Biochemist: This site on a cupin domain-containing protein from Terriglobus is mostly loops, rich in prolines that have no backbone NH to donate a hydrogen bond. How does a nanobody grip such a surface?

The target is: MFGEPVELVLTSDKTNGMFSIGRQTCKPGSGTPPHVHQHEDEVFSVVTGHFEIFNGESWTEIPKNGIIFAPRGGVHCFRNCGDTDGTIQFICSGDRFDIFLEGLSRYVLPQDVQAIVDYSATYGITYPTLPPPSA

The starting nanobody is: QVQLQESGGGLVQAGGSLRLSCVASGRDISDWSMVWFRQAPGKERKFVAAIKFGKTYYAESVKGRFTISRDNAKNTVHLQMNSLKPEDTAVYYCHSFKIGEPYAYWGKGTQVTVSS

Modelled complex:
């Protein structure tokens, strides 16, 4: 996802469409752009390393052995705030986000920025800091 | 915090050349992605070219005619536009972002007009 590897640990077809679990390994300072989910709530935890979540105003580090909840409708992103590679885990509600991630893997930044924005919009995912979707 | 300022637009005949510049101020963004977009009157903003870590990317409509380059010492990105066509007429915007940063930046745009 966005140039960093993503693993689908548990797909939504195995949870009766209720949720999925993914992991992303990130280099220091890497993560996601700020984004908004229309349809998913997310829970973040750390497998290894140190990660922080942006909530639209400030960054909060995910507590060791704890979680941060990111509800739909809010702006959020994550980044590795440590000095080594780390792995973050995310639990996403619903039956669409794992499918979204599989399709997203076709694209890379910066050259595919418009394609990413357009594709993401079809899943109700928008990026305040990137160009708007095509009409 | 970061400001992007485009320059180098203007009026040119078809077949002519222009060189656009995008100067960043406020912080060093030499490791950020820099992207040129353009927007023709009444149309959606479209990708033109991008540069990240010396790697360059082009829309098919401009490939072979436009060249993006970066001068990190001056925190500046250039778009050399050759063999200009009337369909290249647009406002050209620079945009900069980096994964892991909570904000991205847009310039105010520079007008390019190509007469037939």
């Amino acid at each position: 996802m966005f140039g960093e590897p993503v693993e689908l640990v548990l797909t939504s077809d195995k949870t009766n469409g209720m949720f999925s679990i993914g992991r992303q390994t990130c280099k220091p300072g890497s993560g996601t752009p700020p984004h908004v989910h229309q349809h998913e709530d997310e829970v973040f935890s750390v497998v290894t390393g140190h990660f922080e979540i942006f909530n639209g105003e400030s960054w909060t580090e995910i507590p060791k052995n704890g979680i941060i909840f990111a509800p739909r409708g809010g702006v959020h992103c994550f980044r590795n705030c440590g000095d080594t590679d780390g792995t973050i885990q995310f639990i996403c509600s619903g039956d669409r986000f794992d499918i979204f991630l599989e399709g997203l893997s076709r694209y890379v930044l910066p050259q595919d920025v418009q394609a990413i924005v357009d594709y993401s919009a079809t899943y109700g995912i928008t990026y305040p800091t990137l160009p708007p979707p095509s009409a | 915090q970061v400001q992007l300022q485009e320059s180098g637009g203007g009026l040119v005949q078809a077949g002519g050349s222009l060189r656009l510049s995008c100067v960043a101020s406020g912080r060093d963004i030499s490791d950020w992605s820099m992207v040129w977009f353009r927007q023709a009157p009444g149309k959606e903003r479209k990708f033109v070219a991008a540069i990240k870590f010396g790697k360059t990317y082009y829309a098919e409509s401009v490939k072979g005619r436009f060249t993006i380059s970066r001068d990190n010492a001056k925190n500046t990105v250039h778009l050399q536009m050759n063999s200009l066509k009337p369909e290249d007429t647009a406002v050209y915007y620079c945009h900069s972002f980096k994964i892991g940063e909570p904000y991205a930046y847009w310039g105010k745009g520079t007008q390019v007009t190509v007469s037939s």

Structural biologist: All structures and binding outcomes here are computed, and none is measured. Numbering runs sequentially along each chain, without an antibody scheme. In the starting model, the binder's CDR2 meets target P110 and Q111, while CDR3 reaches from target L109 across to P33 and R79. Aromatic framework residues also touch the target.

Biochemist: How does the variant with A50W and F97L stack up against the starting design?

Structural biologist: Far behind it in predicted binding, so the start remains our reference, the best design so far. Binder A50 in CDR2 rests against target P110, and F97 in CDR3 covers target L109, P110 and L130. The variant cannot be placed reliably. Tryptophan may crowd the proline, or leucine may cover too little, but their effects cannot be separated.

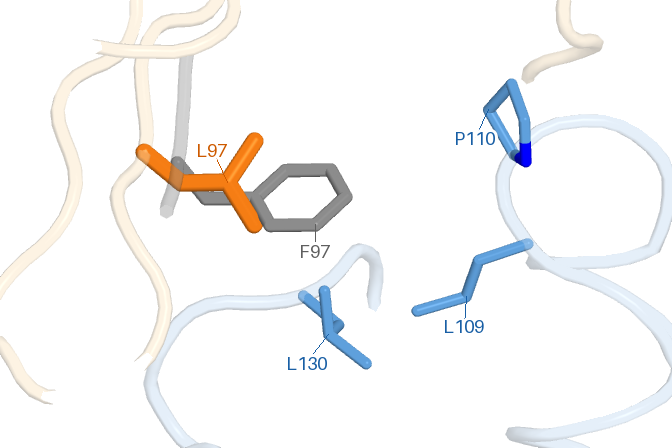
Binder F97L is shown by target L109, P110 and L130, with the old side chain gray, the new one orange and target residues blue. Only one of the repeated predictions is pictured each time, with dashes for its possible hydrogen bonds; the text goes by what most predictions agree on, which may be fewer bonds.

Biochemist: Y57R: keep or toss?

Structural biologist: Toss; predicted binding worsens sharply. This CDR2 tyrosine lies against target P110 and Q111, and with arginine there is no dependable model of the complex. Aromatic faces pair well with proline rings, and a flexible, charged chain is probably a poor substitute.

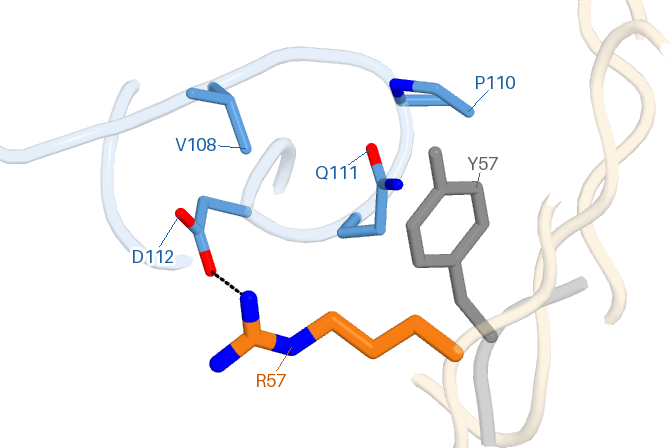
Binder Y57R is shown with target V108, P110, Q111 and D112.

Biochemist: How would you describe the impact of G100T on binding?

Structural biologist: Positive, by prediction, and it becomes the reference. The CDR3 glycine offers only a backbone hydrogen bond to target R79. Threonine hydrogen-bonds to the backbone of target G29 and nestles against S30, G31 and R79. Filling that space or stiffening the loop may outweigh the contacts lost between binder I99 and target G31, and binder P102 and target W59.

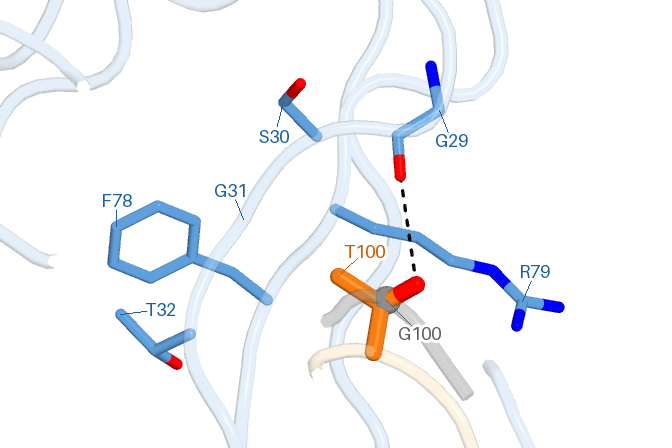
Binder G100T is shown among target G29, S30, G31 and R79.

Biochemist: Describe how the S33I variant binds compared with the reference.

Structural biologist: It is predicted to bind much more tightly, so I33 is carried forward. Both side chains at this CDR1 position touch target P110, but isoleucine offers a larger, nonpolar surface that plausibly suits the ring better. Elsewhere, binder F97 loses touch with that proline, and binder E101 gains a salt bridge to target R79.

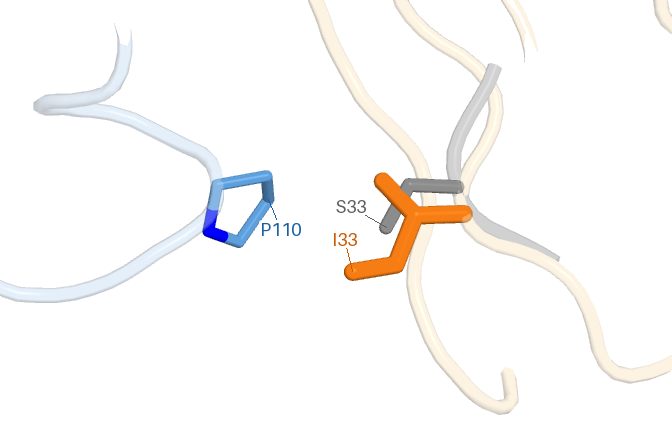
Binder S33I is shown beside target P110.

Biochemist: Is Y57N an upgrade over the reference?

Structural biologist: No, it's a large predicted downgrade. Asparagine stays against target Q111 and hydrogen-bonds to its backbone, but gives up P110. Binder F37 and F47 also lose target V113 and Q111, respectively, while binder E44 picks up target A135. The new hydrogen bond apparently cannot replace the ring's packing, so tyrosine stays.

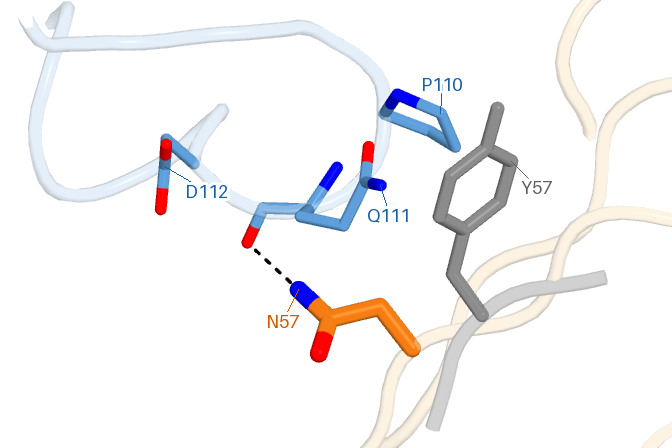
Binder Y57N is shown with target P110, Q111 and D112.

Biochemist: How does T100G stack up against the reference?

Structural biologist: Behind it, in the prediction, so threonine stays. Glycine retains the backbone hydrogen bond to target R79 that T100 also makes in this reference, but loses the G29 bond and the side-chain packing. Binder I99 and P102 regain their earlier contacts, while E101 loses its salt bridge. Having a side chain here seems to matter with I33 present too.

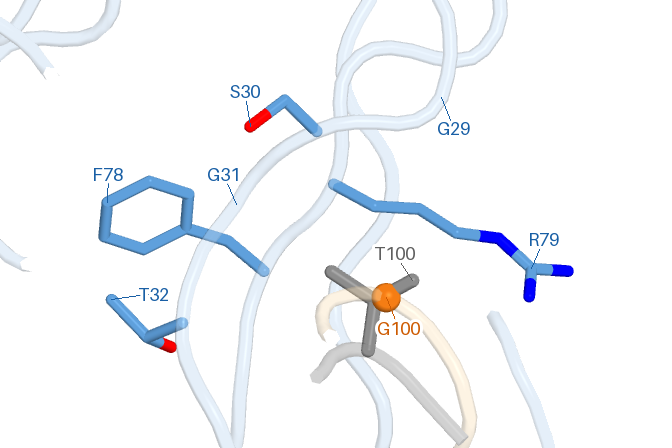
Binder T100G is shown among target G29, S30, G31 and R79.

Biochemist: F53D with Y103E: keep or toss?

Structural biologist: Keep; modelled binding improves, making this the reference. Binder position 53 in CDR2 has no persistent target contact either way, and 103 in CDR3 only grazes target T129 before and after. Binder T100 loses its backbone bond to target R79. The contacts don't explain the gain, and neither substitution can take the credit alone.

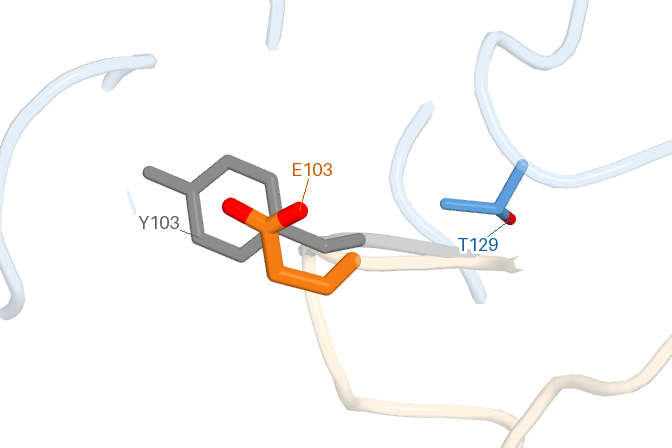
Binder Y103E is shown near target T129.

Biochemist: What is the impact of V35L together with F97D?

Structural biologist: Strongly negative, by prediction, so both are dropped. Binder V35 in CDR1 just brushes target P110, while F97 lies against target L109 and L130. The variant has no trustworthy placement. Burying a carboxylate between leucines would be costly, though the larger residue at 35 could also contribute.

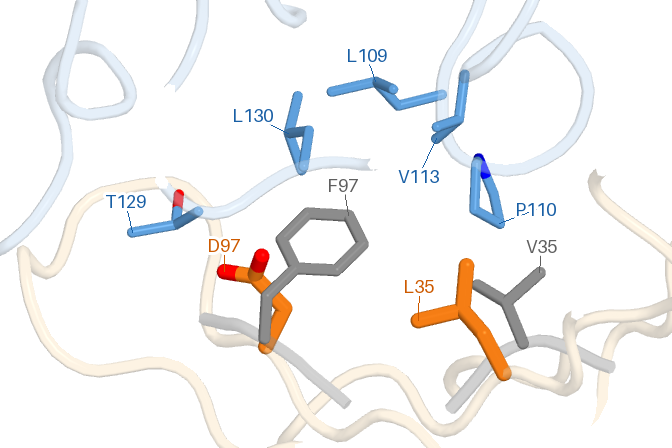
Binder F97D and V35L are shown with target L109, P110, V113 and L130.

Biochemist: How does the I99V variant bind compared with the reference?

Structural biologist: It is expected to bind about as well, and the reference keeps isoleucine. This CDR3 residue touches target T32, P33 and L109. Valine, a carbon shorter but still branched and nonpolar, holds T32 and P33, suggesting that the reach to L109 is dispensable.

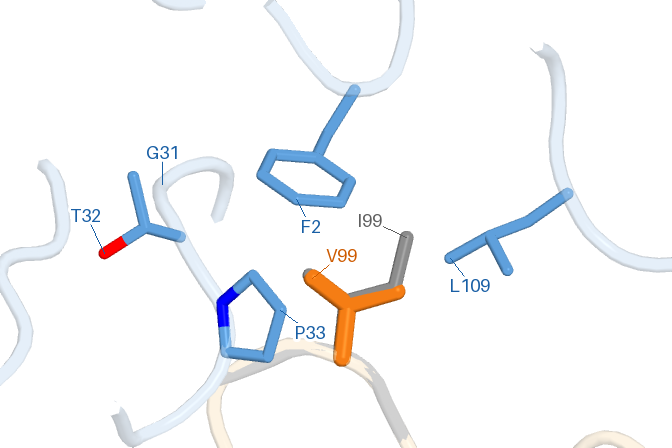
Binder I99V is shown by target T32, P33 and L109.

Biochemist: Is K52D with I99P an upgrade?

Structural biologist: No, it's a predicted downgrade, and neither is kept. Binder position 52 in CDR2 touches target P110 with either charge. Proline at 99 retains target P33 but loses T32 and L109, although binder T100 recovers its backbone bond to target R79. Reduced packing, a constrained backbone or the charge reversal could each be responsible.

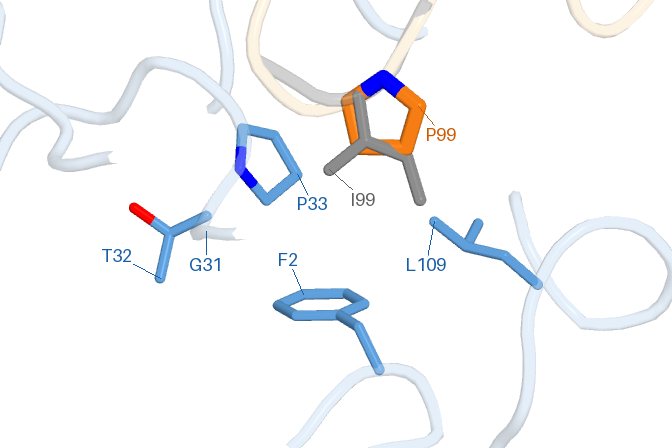
Binder I99P is shown by target T32, P33 and L109.

Biochemist: How does T100P stack up?

Structural biologist: Roughly level in predicted binding, so T100 remains. Proline gives up the hydrogen bond to target G29, keeps G31 and R79, and adds W59. Binder I99 loses target L109, and the salt bridge from binder E101 disappears. Since proline serves where glycine falls short, packing or loop restraint may matter more than that hydrogen bond.

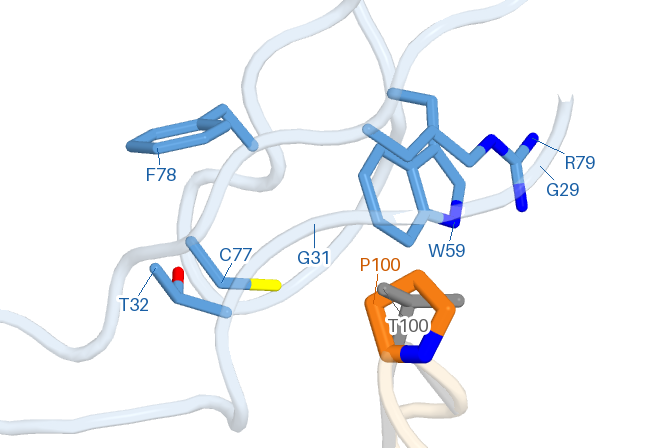
Binder T100P is shown among target G29, G31, W59 and R79.

Biochemist: P102W: keep or toss?

Structural biologist: Toss; computed binding is far worse. This CDR3 proline sits against target F54, and the variant yields no reliable arrangement from which to read contacts. Tryptophan may be too bulky, or the loop may depend on proline for its shape.

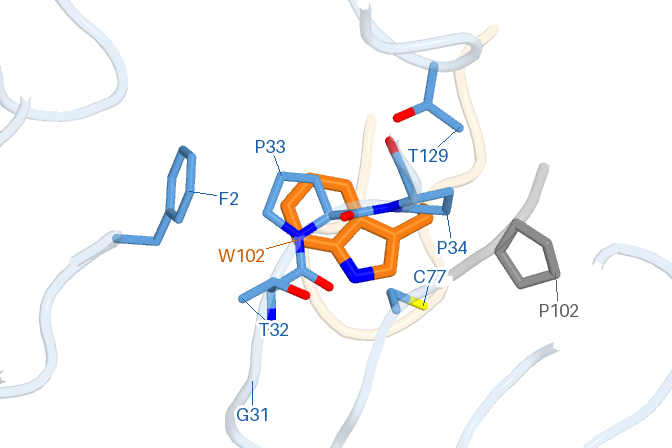
Binder P102W is overlaid on the earlier design's pose, near target P33, P34, C77 and T129.

Biochemist: How would you describe the impact of Y57F?

Structural biologist: Negligible, the prediction says, and tyrosine stays. Phenylalanine preserves the contacts with target P110 and Q111. Taken with the arginine and asparagine variants, this suggests that the ring does the work and the hydroxyl adds little.

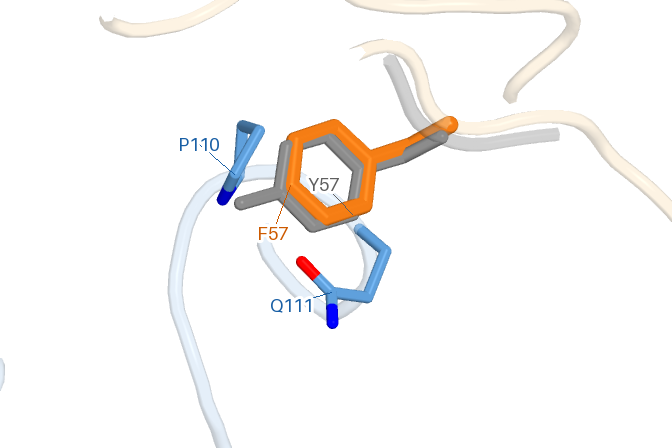
Binder Y57F is shown beside target P110 and Q111.

Biochemist: Describe how the K55G variant binds.

Structural biologist: It is predicted to bind much as the reference does, and is not adopted. Neither lysine nor glycine at this CDR2 position makes a lasting contact with the target, which fits the lack of effect.

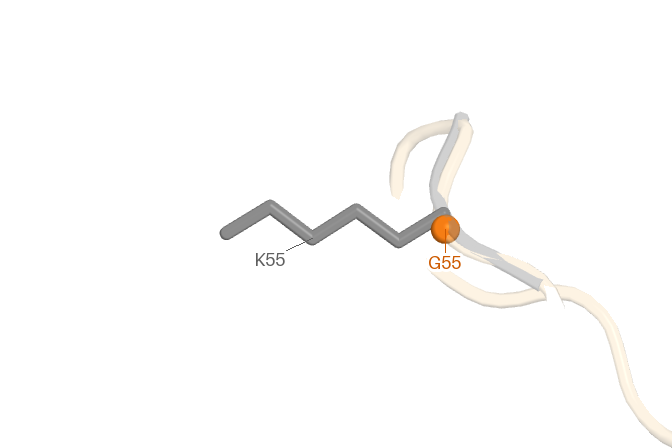
Binder K55G is shown with no target residue near enough to draw.

Biochemist: Is E101N an upgrade?

Structural biologist: No, it's a sideways move in the model, so glutamate stays. This CDR3 residue trades its salt bridge with target R79 for glancing contact with P34 and T129, while binder E44 gains a hydrogen bond to target S134. The bridge may be worth little, as is common when water competes for the charges, or the new bond may compensate.

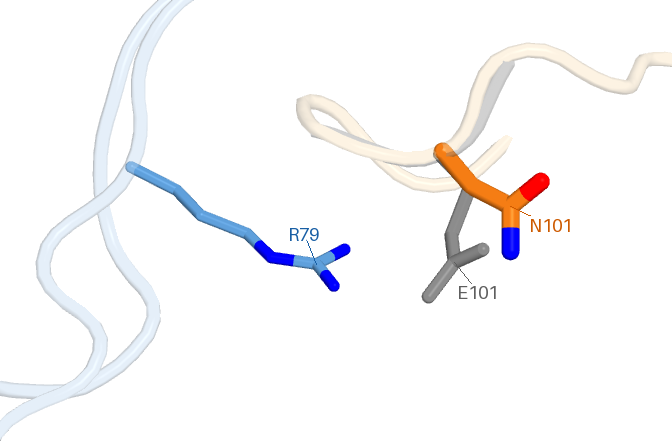
Binder E101N is shown with target R79.

Biochemist: How does I99W stack up against the reference?

Structural biologist: Far behind it in predicted binding, and it is dropped. Tryptophan keeps target P33 and L109 and reaches F2, but loses T32. Binder F37 loses target V113, binder F97 loses target L109, and the E101 salt bridge breaks. Where isoleucine and valine both fit, the large ring probably forces the surrounding interface out of position.

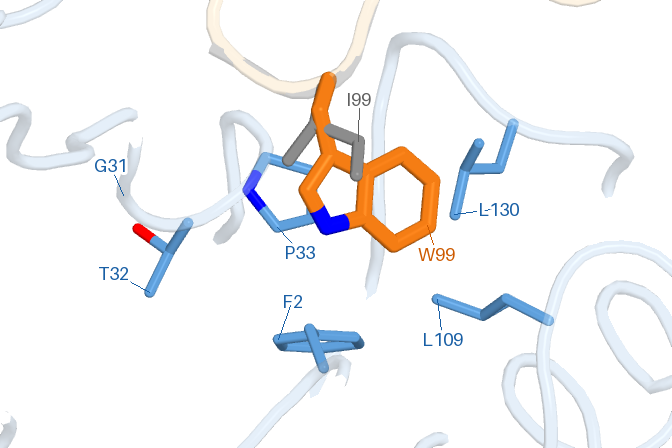
Binder I99W is shown among target F2, T32, P33 and L109.

Biochemist: Which design comes out best overall?

Structural biologist: The one carrying S33I, F53D, G100T and Y103E. Its predicted binding is far better than the start's, and its interface is modelled with confidence.

Its sequence is: QVQLQESGGGLVQAGGSLRLSCVASGRDISDWIMVWFRQAPGKERKFVAAIKDGKTYYAESVKGRFTISRDNAKNTVHLQMNSLKPEDTAVYYCHSFKITEPEAYWGKGTQVTVSS

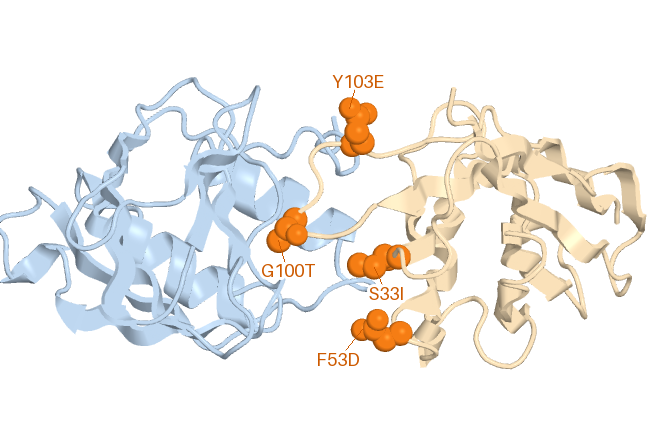
The whole final complex is shown with the target pale blue, the binder pale orange and side chains that differ from the start as orange spheres.

Biochemist: So what does this target want from a binder?

Structural biologist: The predictions favor closely fitted nonpolar surface around target L109, P110 and Q111. That means isoleucine at binder position 33, tyrosine or phenylalanine at 57, and probably phenylalanine at 97, though that residue is never changed alone. Along target G29 to P33 and R79, they favor a modest branched side chain at binder 99 and threonine or proline at 100, with binder P102 retained against target F54. Binder F37, F47 and W106 supply further packing, and H95 hydrogen-bonds to the backbone of target T129, but these positions are untested.

The acidic pair at binder 53 and 103 is favored for unclear reasons, while the charges at 55 and 101 look optional. The predictions argue against tryptophan at 99 or 102, glycine at 100, and replacing the ring at 57 with a polar chain, even one that adds a hydrogen bond.